Designing a nanobody against the copper chaperone PCu(A)C

The target is the copper chaperone PCu(A)C from Undibacterium: MMMSFGVAGVLGIVMMSQAMAQINVKNAWVRATVGPQKTTGAFLQIETKTEVSLVKVESKAAGMIEIHEMQMDGGVMKMREVDKVICPAGKVTELSPGGFHIMLMNLKKQAKEGDQIALILSFEDRQGKRQVVSVNATVKSMAASSTAMTMH

The starting binder is this nanobody, numbered sequentially rather than by an antibody scheme: QVQLVESGGGLVQAGDSLRLSCAASGLTFSIELMGWFRQAPGREREFVASIFWSGNTFYGTDSVKGRFAISRDNAKNTMYLQMNSLKPEDTAVYYCAATQHWGEDMEFKYWGQGTQVTVSS

All structures and binding outcomes here are computed predictions, and none is a measurement.

1. The binder's His101, in CDR3, has no steady contact with the target. Is the H101G mutant predicted to bind more tightly than the starting design? Prediction: No, binding is much weaker. Gly101 only grazes target Arg31, while binder Glu104 and Met106 lose contact with target Met79 and Met70, respectively. The histidine may support the loop's shape, which flexible glycine would loosen.

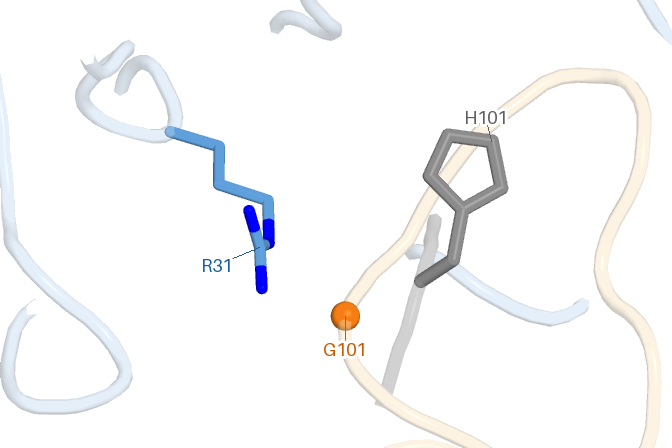
H101G near target Arg31, with the old side chain gray, the new one orange and target residues blue. The close-ups each come from a single predicted structure, whose polar contacts are dashed; the text follows the consensus of the predictions, so the two can differ.

2. The binder's Phe58, in CDR2, lies against target Met70, Met72 and Met77. With F58H, would you expect a stronger or weaker binder? Prediction: Stronger, and this mutant becomes the baseline. Of those methionines, His58 keeps only Met77, so the contacts do not explain the gain. Perhaps this spot favors a ring that can also form hydrogen bonds.

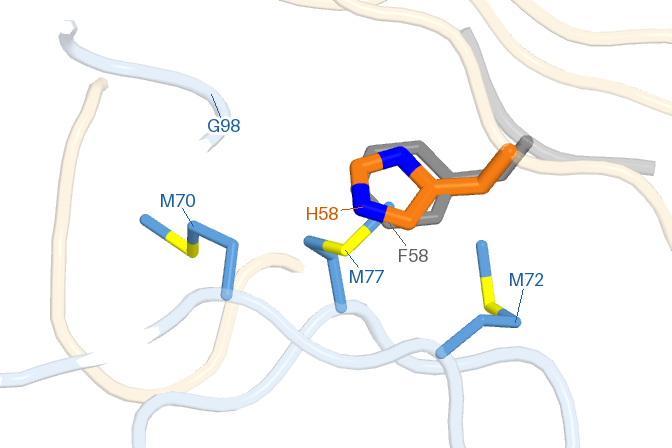
F58H with target Met70, Met72, Met77 and Gly98.

3. In the binder, Gly26 (CDR1) has no steady contact, and Ser50 (CDR2) brushes target Met72 and Met77. In CDR3, Asp105 skims target Val76, Met77 and Lys78, and Glu107 rests on Val76. Should G26L, S50D, D105E and E107D together improve the hold? Prediction: No, they make binding worse. Leu26 stays clear, Asp50 meets target Met77, Glu105 reaches Lys78 and Asp107 keeps Val76. Binder Met106 loses target Met77. A charge against methionine may be costly, though no change is isolated.

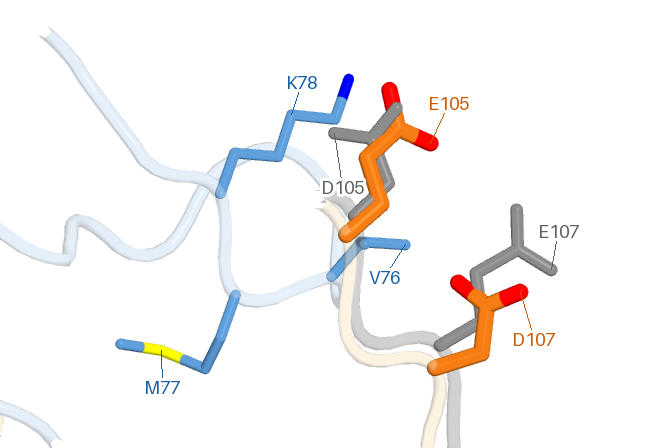
D105E and E107D with target Val76, Met77 and Lys78.

4. In CDR1, binder Glu32 forms a salt bridge with target Arg31, and Leu33 touches Met77. In CDR2, Ser54 contacts target Pro97, while Asn56 hydrogen-bonds to Ser96 and the Gly98 backbone. Is the binder likely improved by E32M, L33F, S54V and N56L? Prediction: It appears not; binding worsens sharply. No reliable bound arrangement emerges. The new hydrophobic side chains cannot make the salt bridge or hydrogen bonds, which is a plausible cause, but blame cannot be assigned to any one.

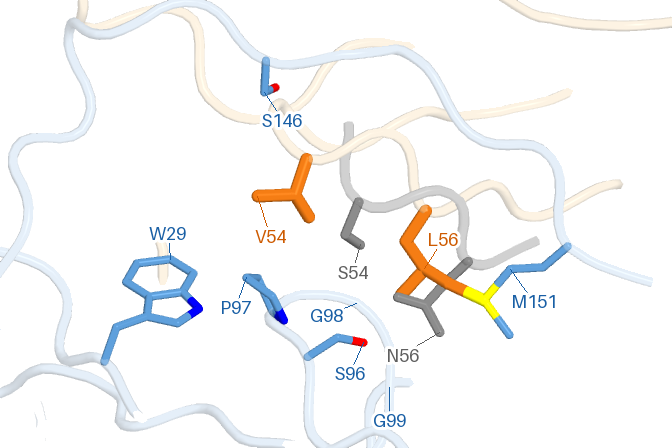
N56L and S54V near target Ser96, Pro97, Gly98 and Gly99.

5. The binder's Phe29, in CDR1, lightly touches target Ala143. After F29W, should it bind more or less avidly? Prediction: Apparently neither; binding looks unchanged. The larger ring reaches target Met149, but this added contact seems to be worth little.

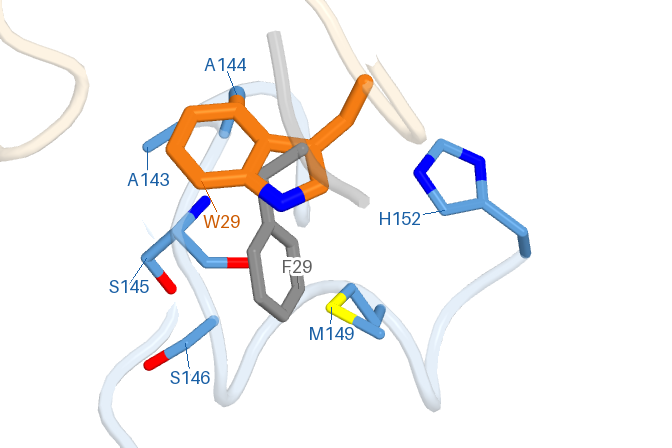
F29W near target Ala143, Ala144 and Met149.

6. Binder Gly26 has no steady partner, Ser50 grazes target Met72 and Met77, and Trp53 (CDR2) leans on Met142. Binder Met106 (CDR3) nestles against target Met70 and Met77, with a backbone hydrogen bond to the latter. Is better binding expected with G26S, S50N, W53Y and M106D? Prediction: No, far worse. The binder cannot be placed with confidence. Putting charged aspartate among methionines is a likely culprit, although the other changes may contribute.

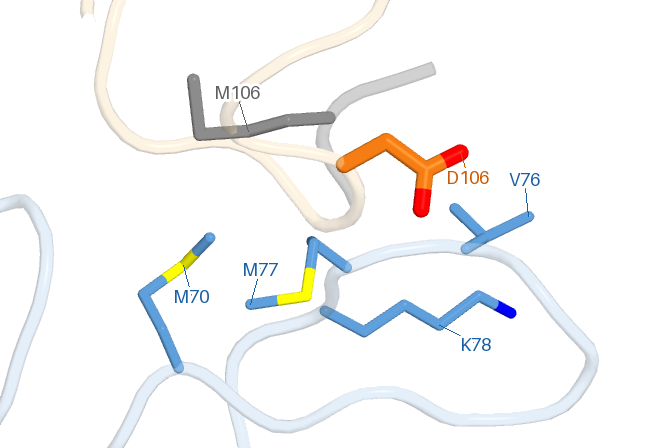
M106D with target Met70, Val76, Met77 and Lys78.

7. The binder's Gln100, in CDR3, makes no lasting target contact. Is the Q100R mutant predicted to bind more tightly than the baseline? Prediction: No, binding is essentially unchanged. Arg100 also stays off the target, which probably explains the tolerance. Binder Glu32 gains contact with target Met142, and binder Trp53 hydrogen-bonds to Ser146, without evident benefit.

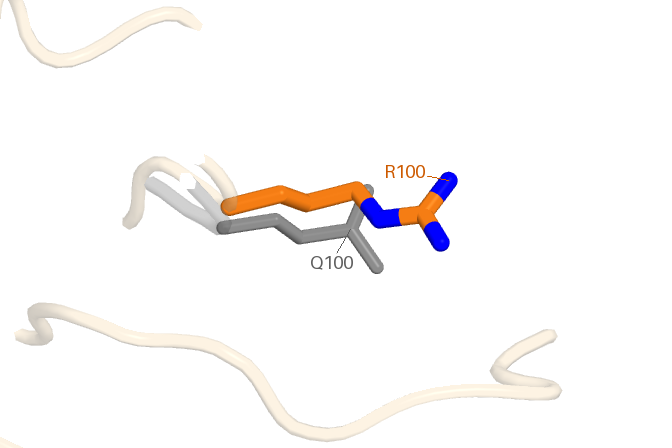
Q100R, with no target residue close enough to be drawn.

8. Binder Gly26 and Leu27, in CDR1, lack steady contacts. In CDR3, Gly103 skims target Met70 and Met79, and Phe108 rests on Met72. With G26E, L27I, G103P and F108I, would you expect a stronger or weaker binder? Prediction: Much weaker. The binder shifts: Ile27 meets target Ala144 and Pro103 meets Met103, while Glu26 and Ile108 find no steady partner. Binder Phe52 and His58 both lose target Met77. Proline may distort CDR3, or the lost aromatic ring may matter; this mutant cannot separate them.

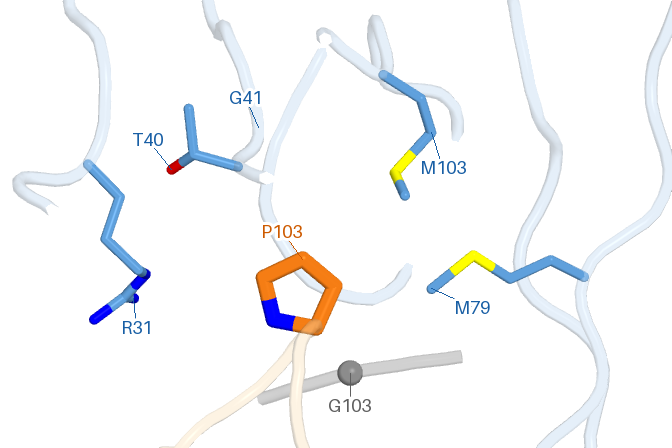
G103P near target Arg31, Met79 and Met103.

9. The binder's Phe52, in CDR2, sits against target Met70, Met77, Pro97 and Gly98. Should F52L improve the hold? Prediction: No, it makes binding far worse. Leu52 keeps only Pro97, and the binder shifts, bringing its Ser30 to target Met142 and Ala143. Leucine is hydrophobic too, so the ring's size and flat face are probably needed to span the methionines and the neighboring loop.

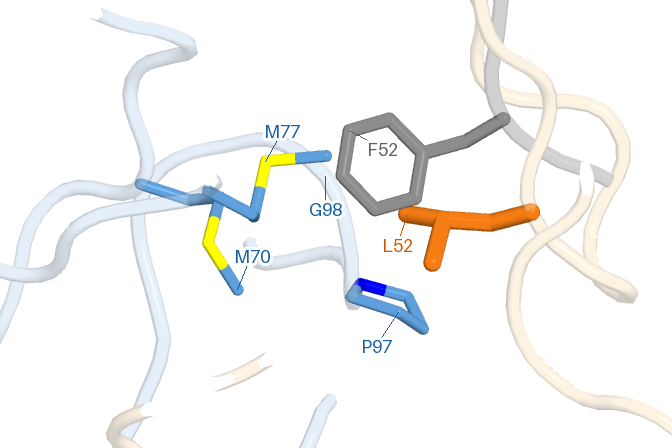
F52L with target Met70, Met77, Pro97 and Gly98.

10. Binder Phe29 grazes target Ala143, Trp53 contacts Met142, His58 contacts Met77, and Asp105 brushes Val76, Met77 and Lys78. Is the binder likely improved by F29S, W53R, H58Y and D105N? Prediction: It appears not; little changes. Ser29, Arg53 and Asn105 make only light contacts. Tyr58 touches target Met70 and Met77 and hydrogen-bonds to the Gly98 backbone, while binder Asn56 loses its bond to that backbone and Met106 loses Met70. Gains and losses may cancel.

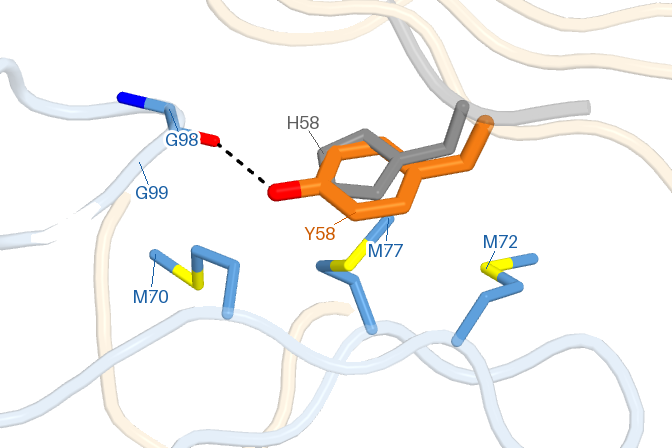
H58Y with target Met70, Met72, Met77 and Gly98.

11. Binder Phe29 lightly touches target Ala143. In CDR3, Glu104 lies against target Met79 and shares a backbone hydrogen bond with it, Asp105 skims Val76 through Lys78, and Glu107 contacts Val76. After F29S, E104M, D105E and E107R, should the binder hold on more or less avidly? Prediction: More avidly, it seems, and all four changes enter the baseline. Met104 keeps the Met79 interactions and adds target His68. Glu105 lies along Lys78, Arg107 retains Val76, and Ser29 grazes Ala144. Methionine plausibly suits this nonpolar patch better than glutamate, but no change can be credited alone.

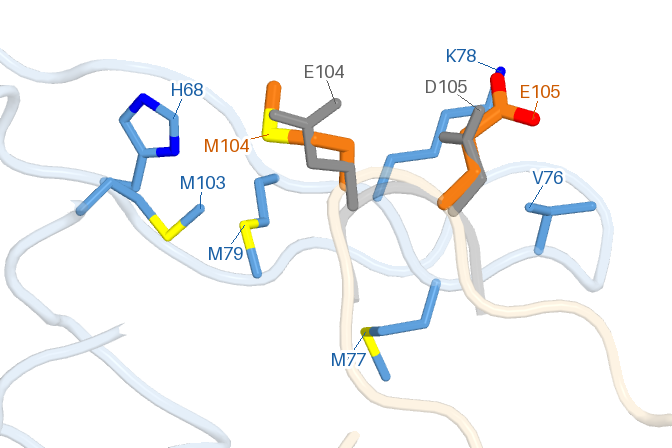
E104M and D105E with target His68, Lys78 and Met79.

12. In the new baseline, binder Leu27 brushes target Ala144, Ser30 (CDR1) hydrogen-bonds to the Ala143 backbone, Ser54 touches Pro97, and Gly103 skims Met70 and Met79. Is better binding expected with L27Y, S30N, S54D and G103S? Prediction: No, about the same. Tyr27 and Asn30 lose contact, while Ser103 remains a light touch. Asp54 hydrogen-bonds to target Ser96 and the Gly98 backbone, perhaps offsetting the contacts that binder Asn56, Met104 and Met106 lose with target Gly98, His68 and Met70, respectively.

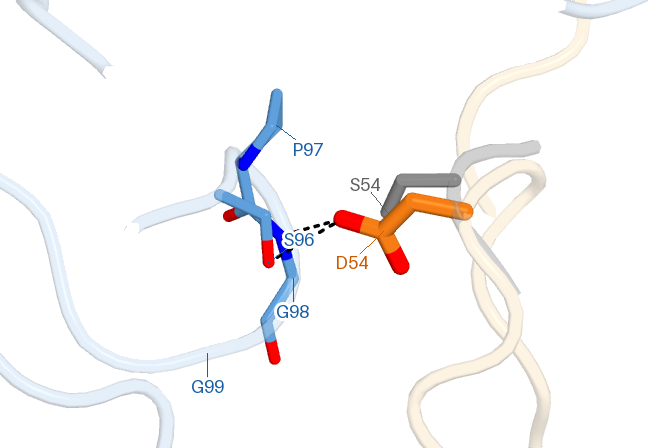
S54D with target Ser96, Pro97, Gly98 and Gly99.

13. The binder's His58 now touches target Met77 and hydrogen-bonds to the Met70 backbone. With H58Y alone, is binding predicted to be tighter than the baseline's? Prediction: No, it is essentially unchanged. Tyr58 lies against Met70 and Met77 and bonds to the Gly98 backbone instead, while binder Met106 loses Met70. Both histidine and tyrosine offer a polar group that phenylalanine lacks, which may be why either serves.

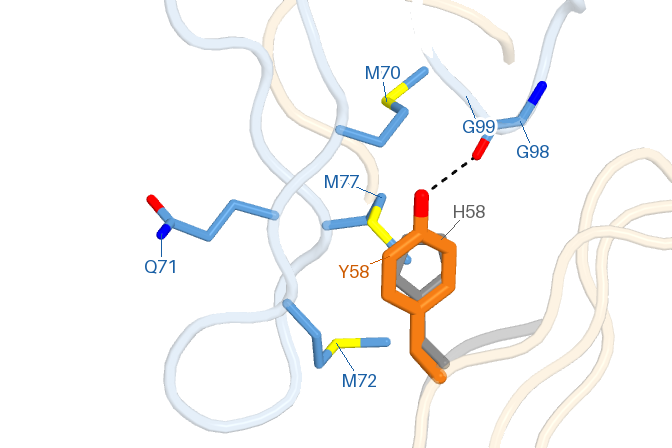
H58Y with target Met70, Met77 and Gly98.

14. In CDR1, binder Leu27 and Ser29 graze target Ala144, and Ile31 has no steady contact. Binder Trp53 now spreads across target Trp29, Pro97, Met142 and Met149. With L27R, S29D, I31V and W53L, would you expect a stronger or weaker binder? Prediction: Neither; comparable to before. None of the new CDR1 residues holds a contact, and Leu53 touches only target Ser146. The tryptophan's broad footprint apparently contributes less than it suggests, consistent with the tolerance of arginine there in mutant 10.

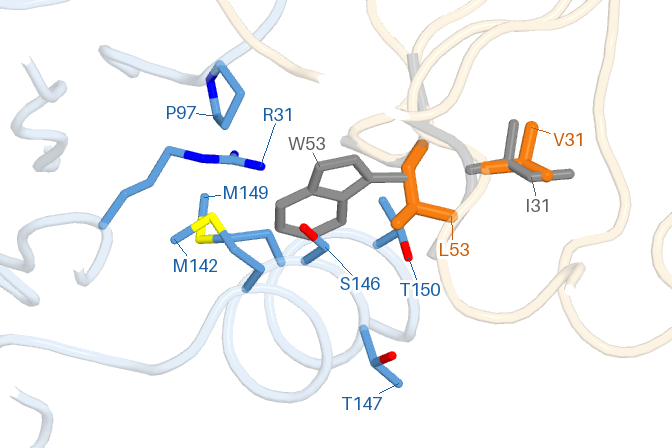
W53L and I31V near target Pro97, Met142, Ser146 and Met149.

15. Binder Ile31 stays off the target, Ser50 brushes target Met72 and Met77, Gly103 skims Met70 and Met79, and Phe108 rests on Met72. Should I31L, S50P, G103I and F108A improve the hold? Prediction: No, they make binding far worse. No dependable complex emerges. Proline could disturb the binder's fold, isoleucine could crowd CDR3, and alanine gives up the ring beside Met72. As in mutant 8, positions 103 and 108 change together, so their effects remain entangled.

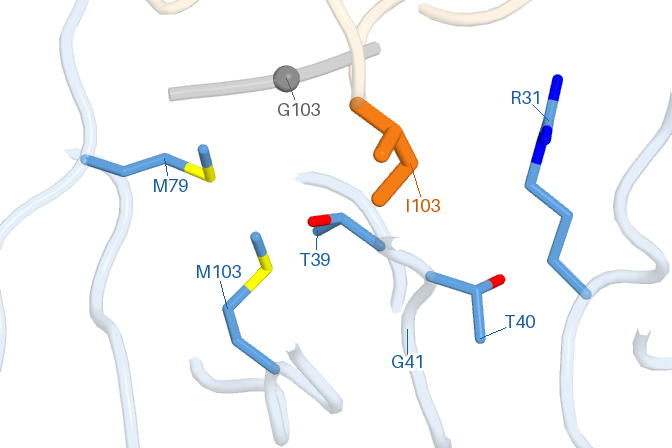
G103I near target Arg31, Gly41, Met79 and Met103.

16. The binder's Ser30 hydrogen-bonds to the backbone of target Ala143. Is the binder likely improved by S30T? Prediction: It appears not; binding stays about level. Thr30 trades that bond for contact with target Met142. Since asparagine is also tolerated in mutant 12, the bond seems dispensable.

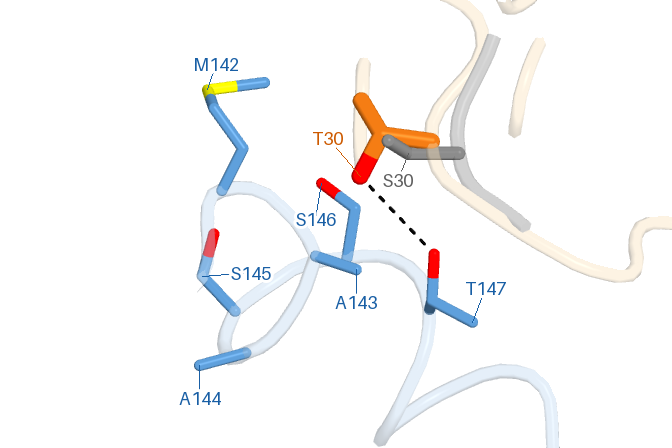
S30T near target Met142, Ala143 and Ala144.

17. Binder Ser30 bonds to target Ala143, Trp53 covers Trp29, Pro97, Met142 and Met149, His58 engages Met70 and Met77, and Met104 contacts His68 and Met79. After S30G, W53S, H58Y and M104E, should binding be more or less avid? Prediction: Less avid, it seems. The binder shifts, and Gly30 and Ser53 lose touch with the target. Tyr58 reaches target Met70, Met72, Met77 and Gly98, while Glu104 keeps Met79 but loses His68. H58Y alone is neutral, so suspicion falls on the other changes, without singling one out.

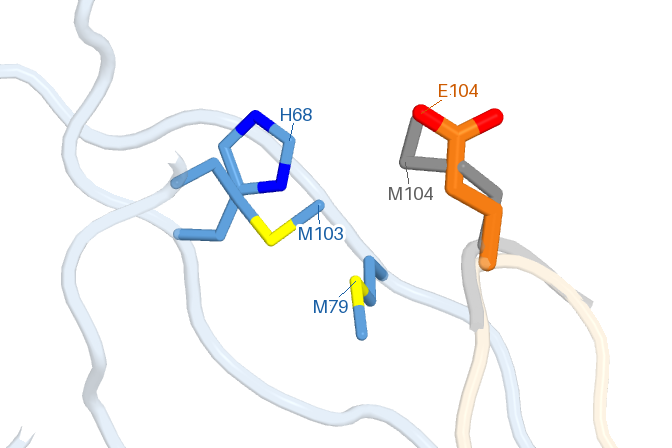
M104E with target His68, Met79 and Met103.

The best design is mutant 11, which carries F29S, F58H, E104M, D105E and E107R and is predicted to bind far better than the starting nanobody: QVQLVESGGGLVQAGDSLRLSCAASGLTSSIELMGWFRQAPGREREFVASIFWSGNTHYGTDSVKGRFAISRDNAKNTMYLQMNSLKPEDTAVYYCAATQHWGMEMRFKYWGQGTQVTVSS

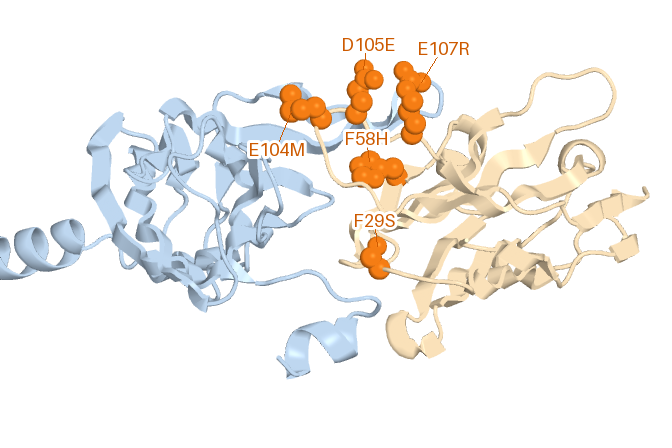
The final complex, with the target pale blue, the binder pale orange and side chains that differ from the start shown as orange spheres.

What does this target want from a binder? The predictions favor aromatic and other hydrophobic side chains over its Met70, Met72, Met77 and Met79. Binder Phe52 has the clearest support, since leucine cannot replace it. Leu33, Phe47, Met106 and Phe108 also cover this patch, and Phe37 meets target Gly75. Binder Trp102 reaches across target Arg31, Phe43, Pro97 and nearby methionines, but is never varied. Position 58 favors a polar ring, either histidine or tyrosine. The preferred CDR3 combines Met104, Glu105 and Arg107, with backbone hydrogen bonds from binder residues 104 and 106 to target Met79 and Met77.

Around that core, the predictions favor keeping binder Glu32 opposite target Arg31 and polar side chains at binder positions 54 and 56, though these are tested only in groups. Binder positions 27, 29, 30, 53 and 100 accept several substitutions with little predicted effect. The clearest changes to avoid are F52L and H101G, the latter showing that a residue can matter without touching the target. With less certainty, the predictions also discourage aspartate at 106, proline or isoleucine at 103, and replacing Ser50 or Phe108.